Side-chain chemistry in a minibinder for a bacterial S23 ribosomal protein

The starting design is a 63-residue minibinder that lays two helices against a largely helical face of its target, a bacterial S23 ribosomal protein.

Target sequence: MATGIENLIIYKQSERIEIFLHKFTEKFPVDERYRMVDQIRRASNAISSNIAESYGRYSYKEKVRYMHIARGEASELRQLIIRAQKKNYIKEDSMKFVEEKITELMKGINGYIKFLRNKDNQLTA

Starting design: DDDDKKLFLEFFEDELKDMLEIAKKEAKRLIEEGDEEGAEKVLKKFKKWVKKQVKEMYDVFSS

Co-folded model of the target and the binder:
């Protein structure tokens, strides 16, 4: 599969998640606005930003570095969503829906990292 | 709750639109390249993915 299509898929996934979570967290308690809500919105924005940064980089090594950062932000986001359910801000079924979308994105990021590393190895082989 | 379900439906609509357009463009490109088997694989993967999304939406609404 071409690099452009897989990058576009994970970018679109991350963008949808960010936009969704911006709206979804509006119902969280007011005292979480500059705490958990800010953390969720920052982490979700960082995923798409780092995927875009990776796309704009020339070298495969730099592309991989930004994809690792995006994966770390996705991991943080997933834990924040689980904790939101534990705090009763969202129902378990809502948490599972969101968690699965983040997991799908992380799988796509991992697949893209593997692809980029293979490309980098081809340059050095 | 009902507000969550509205947001989930919007998410579902958006992801279906995006993934349909990607699958269509890729299948058309493969057909133009003479790779009809590849185009069938793209559409089959899209079908499988859609079935998964529908199941996830059903689970949210039936909870």
């Amino acid at each position: 599969m071409a690099t452009g299509i897989e990058n576009l898929i994970i970018y679109k996934q991350s963008e949808r998640i960010e936009i969704f979570l911006h709206k979804f967290t509006e119902k969280f308690p007011v005292d979480e606005r500059y705490r958990m809500v800010d953390q969720i919105r920052r982490a979700s924005n960082a995923i798409s930003s780092n995927i875009a940064e990776s796309y704009g980089r020339y070298s495969y090594k730099e592309k991989v570095r930004y994809m690792h950062i995006a994966r770390g932000e996705a991991s943080e986001l997933r834990q924040l969503i689980i904790r939101a359910q534990k705090k009763n801000y969202i129902k378990e079924d809502s948490m599972k829906f969101v968690e699965e979308k983040i997991t799908e994105l992380m799988k796509g990021i991992n697949g893209y990292i593997k692809f980029l590393r293979n490309k980098d190895n081809q340059l050095t082989a | 709750d009902d507000d969550d379900k509205k947001l989930f439906l919007e998410f579902f609509e958006d992801e279906l639109k995006d993934m349909l357009e990607i699958a269509k463009k890729e299948a058309k490109r493969l057909i133009e390249e003479g790779d009809e088997e590849g185009a069938e694989k793209v559409l089959k993967k899209f079908k499988k993915w859609v079935k998964k999304q529908v199941k996830e939406m059903y689970d949210v609404f039936s909870s």

The binder's first helix makes most of the contacts. Its Leu7, Phe8 and Phe11 cover an aromatic patch formed by target Phe20, Phe24 and Phe97, while its Asp4, Glu10, Glu15 and Asp18 pair with surrounding lysines and an arginine. Farther along, it meets target Ile5, Leu8 and Ile9. The second helix runs past target Phe97, Glu100, Lys101 and Glu104.

All structures and effects here are a model's predictions, unverified by experiment. Each variant is compared with the parent sequence, meaning the best design so far, and residues belong to the binder unless identified as the target's.

1. The variant p.Phe11Leu/p.Ile22Gln changes two first-helix residues. Phe11 lies against target Arg16, Ile17, Phe20, Phe97 and Lys101, and Ile22 against target Leu8 and Ile9. Computed binding goes down, and the parent sequence stays. Leu11 reaches only target Arg16 and Phe20, and Gln22 only target Ile9. Reduced hydrophobic contact is a plausible cause, but the cost cannot be assigned to either substitution alone.

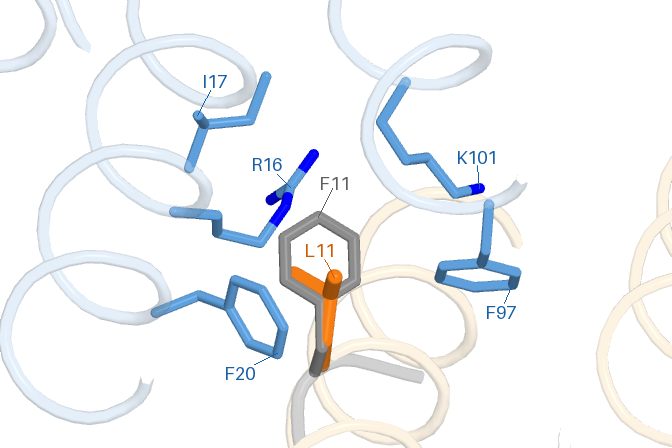
The p.Phe11Leu substitution, with the old side chain in gray, the new one in orange, and target Arg16, Ile17, Phe20, Phe97 and Lys101 in blue. Only one of the repeated predictions is pictured each time, with dashes for its possible hydrogen bonds; the text counts only contacts that most of the models share.

2. In p.Leu7Lys/p.Phe11Tyr, the ring at position 11 gains a hydroxyl, and lysine replaces a leucine that touches target Phe20, Lys23 and Phe24. The pair is predicted to be neutral and is not retained. Tyr11 keeps the phenylalanine's contacts, whereas Lys7 holds only target Phe20. Elsewhere, salt bridges to target Lys23 and Glu104 disappear and Trp49 gains a hydrogen bond to the latter, so gains and losses may offset each other.

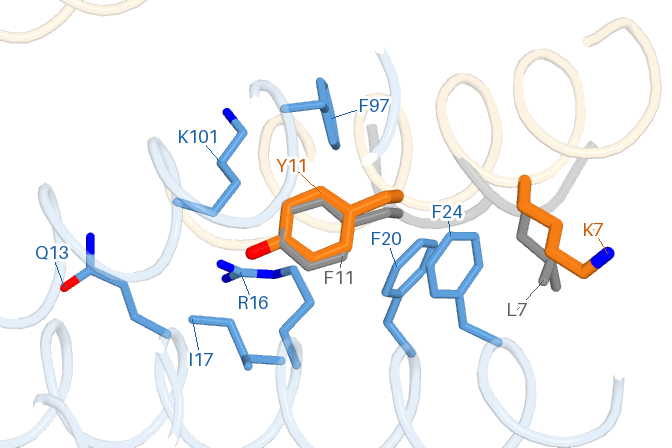
The p.Leu7Lys/p.Phe11Tyr substitutions among target residues including Arg16, Phe20, Phe24 and Phe97.

3. Next, p.Glu13Ile/p.Leu43Ala alters one residue in each helix, neither in regular contact with the target. Computed binding holds level, leaving the parent sequence in place. The new side chains also stay off the target, which probably explains the lack of effect.

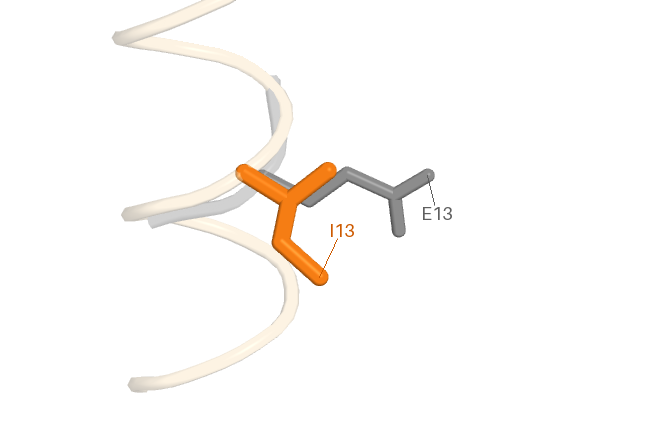
The p.Glu13Ile substitution, with no target residue near enough to be drawn.

4. At the amino terminus, p.Asp1Leu/p.Asp4Phe replaces two acids. Asp1, in a loop, only grazes target Lys27 and Lys91. Asp4, in the first helix, rests on target Phe24, forms a salt bridge with target Lys27 and hydrogen-bonds to target Ser94. The modelled interface deteriorates, and the variant is dropped. Leu1 finds no lasting partner, while Phe4 touches target Phe24 and Ser94 without either polar bond. Their loss may be the cost, even though Asp3 takes over the pairing with target Lys27.

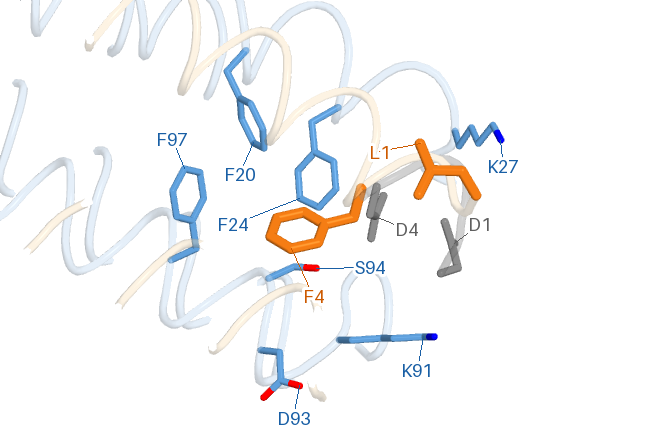
The p.Asp1Leu/p.Asp4Phe substitutions near target residues including Phe24, Lys27, Lys91 and Ser94.

5. The substitution p.Asp14Glu lengthens a first-helix acid that lies against target Arg16. By the model, the variant is about as likely to bind as the parent sequence, which is kept. Glu14 has the same charge and the same neighbour, so the extra methylene seems to add little.

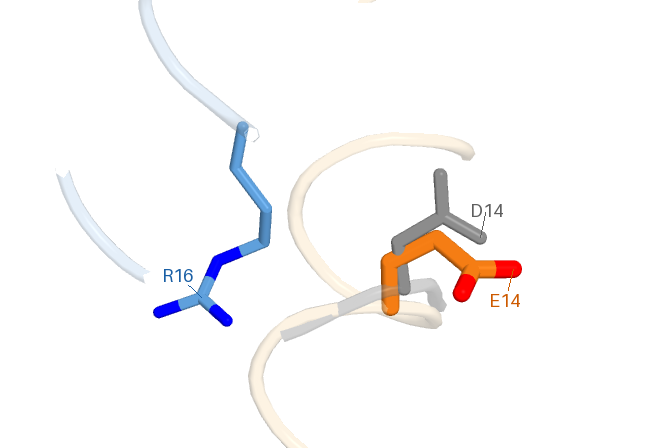
The p.Asp14Glu substitution beside target Arg16.

6. Both helices change in p.Asp18Lys/p.Met57Leu. Asp18 forms salt bridges with target Lys12 and Arg16, and Met57 leans on target Phe97. The combination is predicted to be deleterious and is discarded. Leu57 still meets target Phe97, but Lys18 loses the salt bridges and brings a positive charge near target Arg16. The charge reversal is the likelier cause, although it is not tested alone.

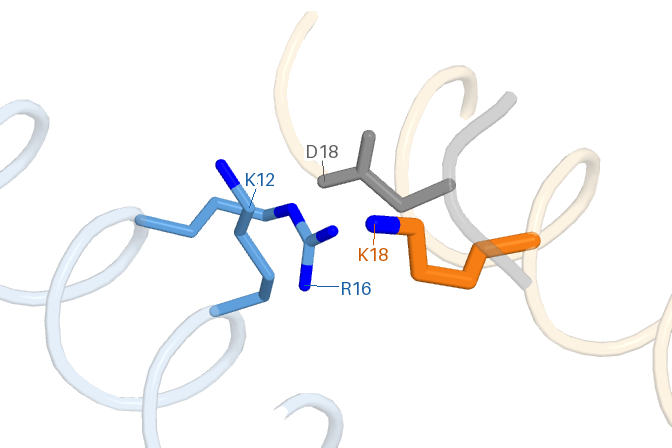
The p.Asp18Lys substitution with target Lys12 and Arg16.

7. The variant p.Phe8Leu/p.Glu26Arg acts near opposite ends of the first helix, where Phe8 contacts target Phe20, Ser94 and Phe97, and Glu26 touches target Ile5. The modelled interface is neither better nor worse, so the parent sequence stands. Leu8 keeps the ring's partners, suggesting that an aliphatic side chain can serve here. Arg26 merely brushes target Ile9.

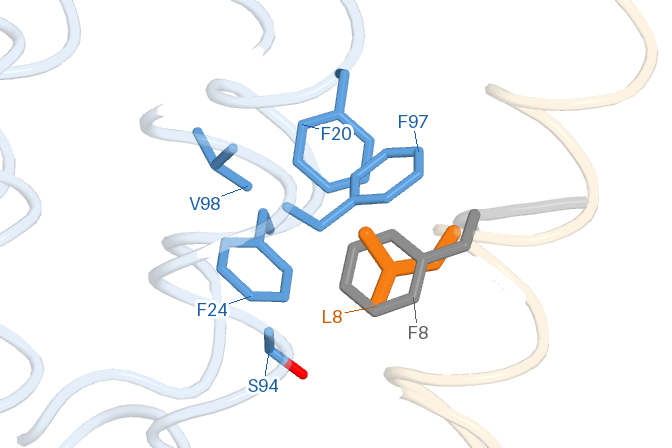
The p.Phe8Leu substitution with target Phe20, Phe24, Ser94, Phe97 and Val98.

8. With p.Phe8Trp, a larger ring replaces the one lying among target Phe20, Ser94 and Phe97. Computed binding is essentially unchanged, and phenylalanine stays. Trp8 preserves those contacts and extends to target Asp93, while Phe12 gains the contact with target Phe97 that Met57 loses. The site appears to accept extra bulk without rewarding it.

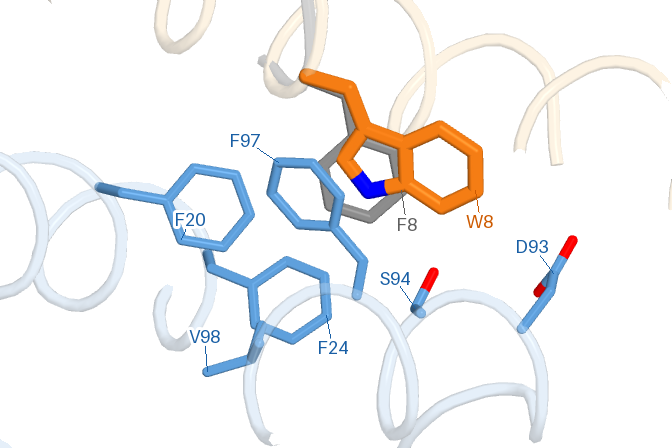
The p.Phe8Trp substitution among target residues including Phe20, Asp93, Ser94 and Phe97.

9. The single substitution p.Asp4Ala shortens the residue that engages target Phe24, Lys27 and Ser94. This variant is less likely to bind, by the model, and is set aside. Ala4 scarcely reaches target Phe24 and Lys27, and makes neither the salt bridge nor the hydrogen bond. Variants with a small and a large nonpolar residue here both lose ground, which points to the carboxylate as the useful feature.

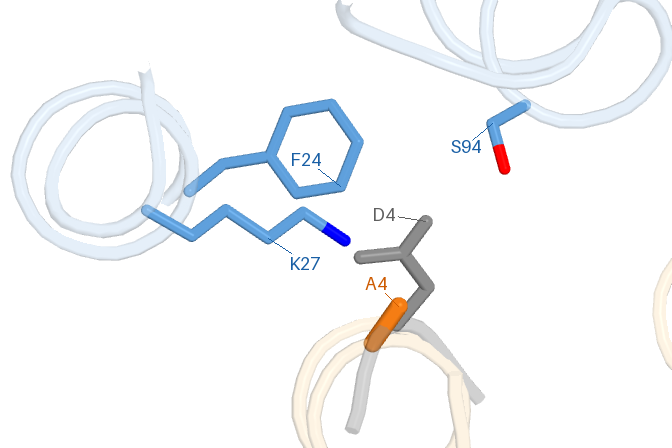
The p.Asp4Ala substitution with target Phe24, Lys27 and Ser94.

10. In p.Leu7Met/p.Glu26Val, the outgoing leucine touches target Phe20, Lys23 and Phe24, and the outgoing glutamate touches target Ile5. The predicted effect is neutral, and neither substitution is carried forward. Met7 and Val26 reproduce those contacts, probably because each supplies enough nonpolar surface. The salt bridge from Glu10 to target Lys23 disappears without evident cost.

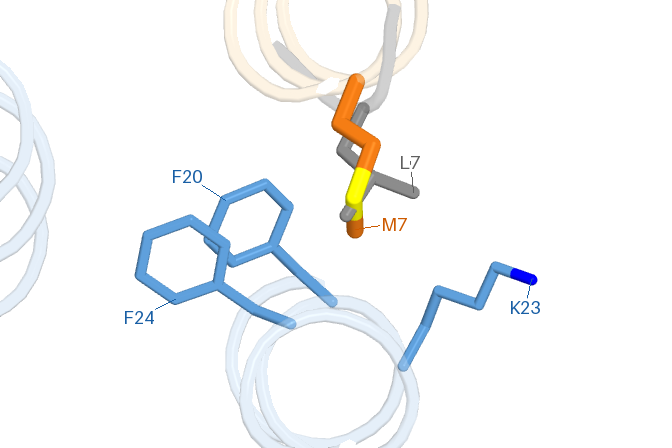
The p.Leu7Met substitution against target Phe20, Lys23 and Phe24.

11. The pair p.Phe8Asn/p.Met19Ile replaces the ring contacting target Phe20, Ser94 and Phe97, together with a first-helix methionine resting on target Ile9. Computed binding goes down, so the parent sequence remains. Ile19 keeps the methionine's contact, but Asn8 retains only target Phe97, and Asp4 and Met57 slip off the aromatic patch. A small polar amide at position 8 probably covers this hydrophobic surface poorly.

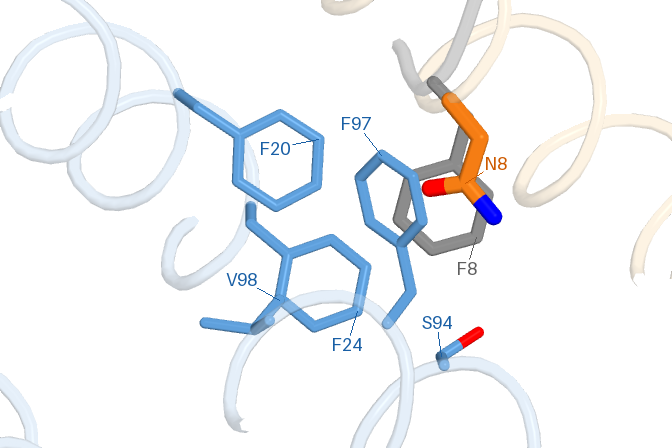
The p.Phe8Asn substitution with target Phe20, Phe24, Ser94, Phe97 and Val98.

12. Midway along the first helix, p.Glu15Leu replaces an acid that lies on target Arg16 and pairs with target Lys101, close to the like-charged target Glu104. The modelled interface improves, and this variant becomes the parent sequence. Leu15 settles against target Gln13 and Arg16, Asp14 gains a salt bridge to that arginine, and Met19 reaches target Lys12. Long polar side chains have nonpolar stems, and covering them while removing a repulsion plausibly outweighs the lost ion pair.

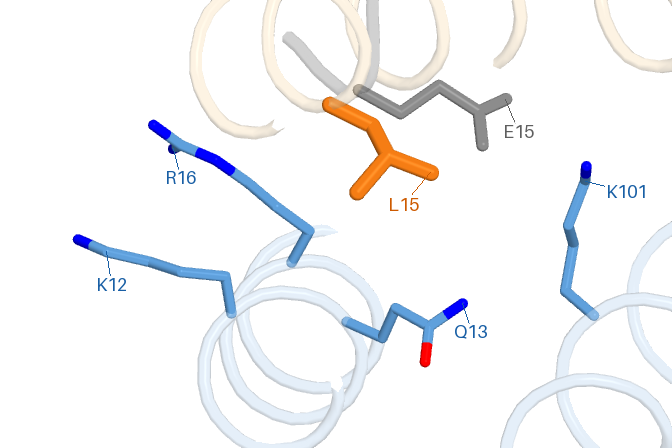
The p.Glu15Leu substitution with target Lys12, Gln13, Arg16 and Lys101.

13. On the new parent sequence, p.Glu26Gln removes the charge from the residue touching target Ile5. It is predicted to be neutral and is not adopted. Gln26 makes the same contact. Together with the arginine and valine variants, this suggests that charge matters little at this edge of the interface.

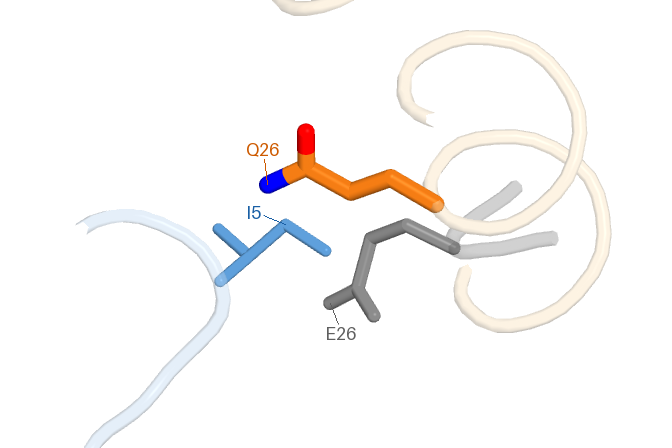
The p.Glu26Gln substitution beside target Ile5.

14. The variant p.Phe8Arg/p.Phe46Met exchanges two phenylalanines. Phe8 sits on target Phe20, Ser94 and Phe97, whereas Phe46, in the second helix, has no persistent target contact. By the model, binding becomes less likely, and the variant is not kept. Arg8 still touches target Phe20 and Phe97, and engages target Asp93 through a salt bridge and a hydrogen bond to its backbone. However, Ser63 loses its own hydrogen bond to that residue, and Val60 leaves target Phe97. The new bonds may not repay the cost of placing a charge in a hydrophobic patch. Met46 stays off the target, though it could affect the binder's own fold.

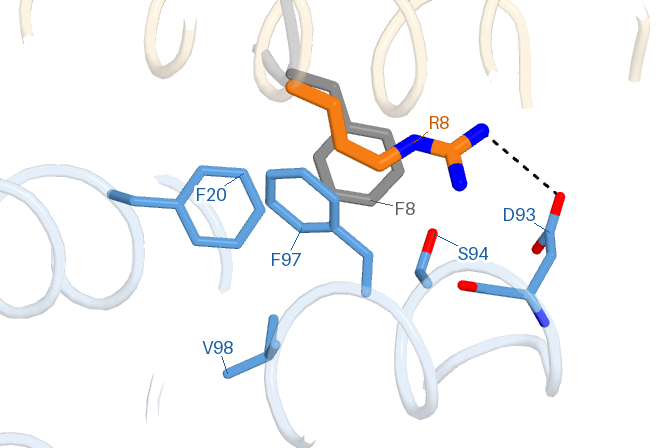
The p.Phe8Arg substitution with target Phe20, Asp93, Ser94, Phe97 and Val98.

15. With p.Glu10Ser, a short polar residue replaces the first-helix partner of target Lys23. Computed binding stays about the same, as does the parent sequence's place as the design to build on. Ser10 makes no lasting target contact. The lost salt bridge apparently contributes little, as is common when water competes for both charges.

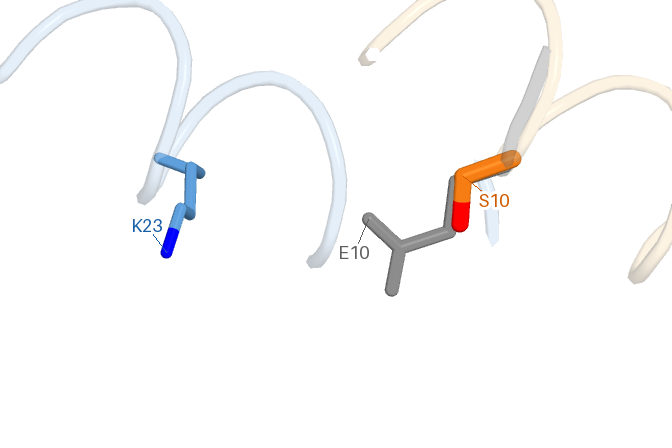
The p.Glu10Ser substitution near target Lys23.

16. In p.Phe11Leu/p.Arg29Leu, leucines replace the ring touching target Arg16, Ile17, Phe20, Phe97 and Lys101, and a first-helix arginine with no regular target partner. Computed binding goes up, and both substitutions join Leu15 in the parent sequence. Leu11 again contacts only target Arg16 and Phe20, and Leu29 stays off the target. Elsewhere, Phe8 reaches target Phe24, Leu15 reaches target Lys101, and Asp1 pairs with target Lys27. Leu11 has the same contacts as in variant 1, so these do not explain the opposite outcome. The difference could lie in the neighbouring Leu15, the retained Ile22 or an indirect effect of Leu29.

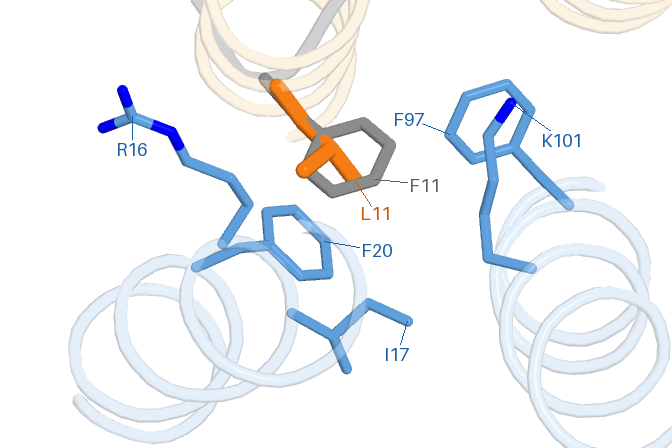
The p.Phe11Leu substitution with target Arg16, Ile17, Phe20, Phe97 and Lys101.

17. In the second helix, p.Glu56Gln neutralizes an acid that touches target Phe97 and pairs with target Lys101, near the negative charges of target Glu100 and Glu104. The model predicts no appreciable change, and Glu56 stays. Gln56 lies against target Phe97 and Glu100 and hydrogen-bonds to target Lys101. Relief of repulsion may be balanced by the loss of its own salt bridge and the one between Lys52 and target Glu104.

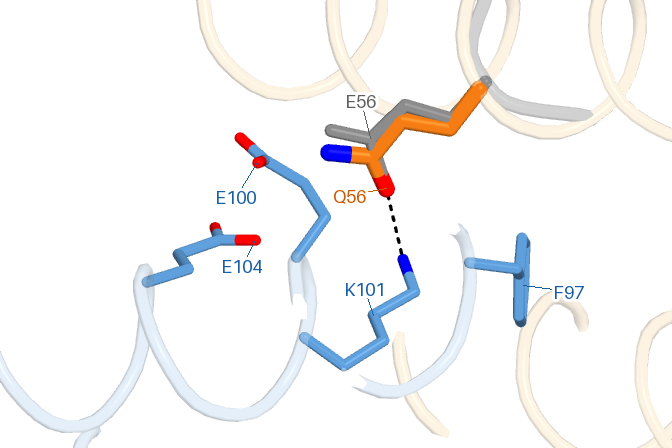
The p.Glu56Gln substitution with target Phe97, Glu100, Lys101 and Glu104.

The best design overall is variant 16, which carries p.Phe11Leu/p.Glu15Leu/p.Arg29Leu relative to the start. By the model, it is far more likely to bind than the starting design, and its interface is predicted with confidence.

Final design: DDDDKKLFLELFEDLLKDMLEIAKKEAKLLIEEGDEEGAEKVLKKFKKWVKKQVKEMYDVFSS

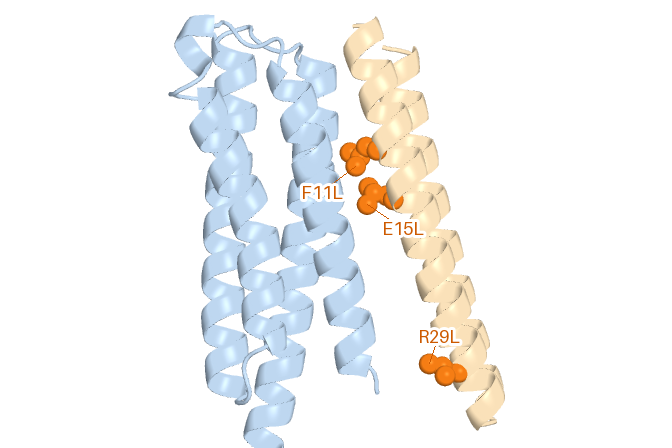
The whole final complex, with the target in pale blue, the binder in pale orange and the side chains of p.Phe11Leu/p.Glu15Leu/p.Arg29Leu as orange spheres.

Against this target, the predictions favor a hydrophobic stripe along binder positions 7, 8, 11 and 15. Position 8 suits a sizeable nonpolar side chain facing target Phe20 and Phe97, with phenylalanine, leucine and tryptophan all tolerated. Leucine or methionine keeps the contacts at position 7, although a variant with lysine also holds level. Leucine in place of glutamate at position 15 is the only substitution predicted to be beneficial on its own. Position 11 accepts an aromatic ring, and the support for leucine there comes only in the company of Leu15, Ile22 and Leu29.

Around that stripe, the predictions favor Asp4 facing target Lys27 and Ser94, and probably an acid at position 18 facing target Lys12 and Arg16. The second helix adds contact with target Phe97 and polar bonds to target Glu100, Lys101 and Glu104. Positions 10, 14, 26 and 56 tolerate the substitutions tried. The changes to avoid are a nonpolar residue at position 4 and, on the less certain evidence of paired substitutions, a small polar or charged residue at 8, a positive charge at 18 and a polar residue at 22.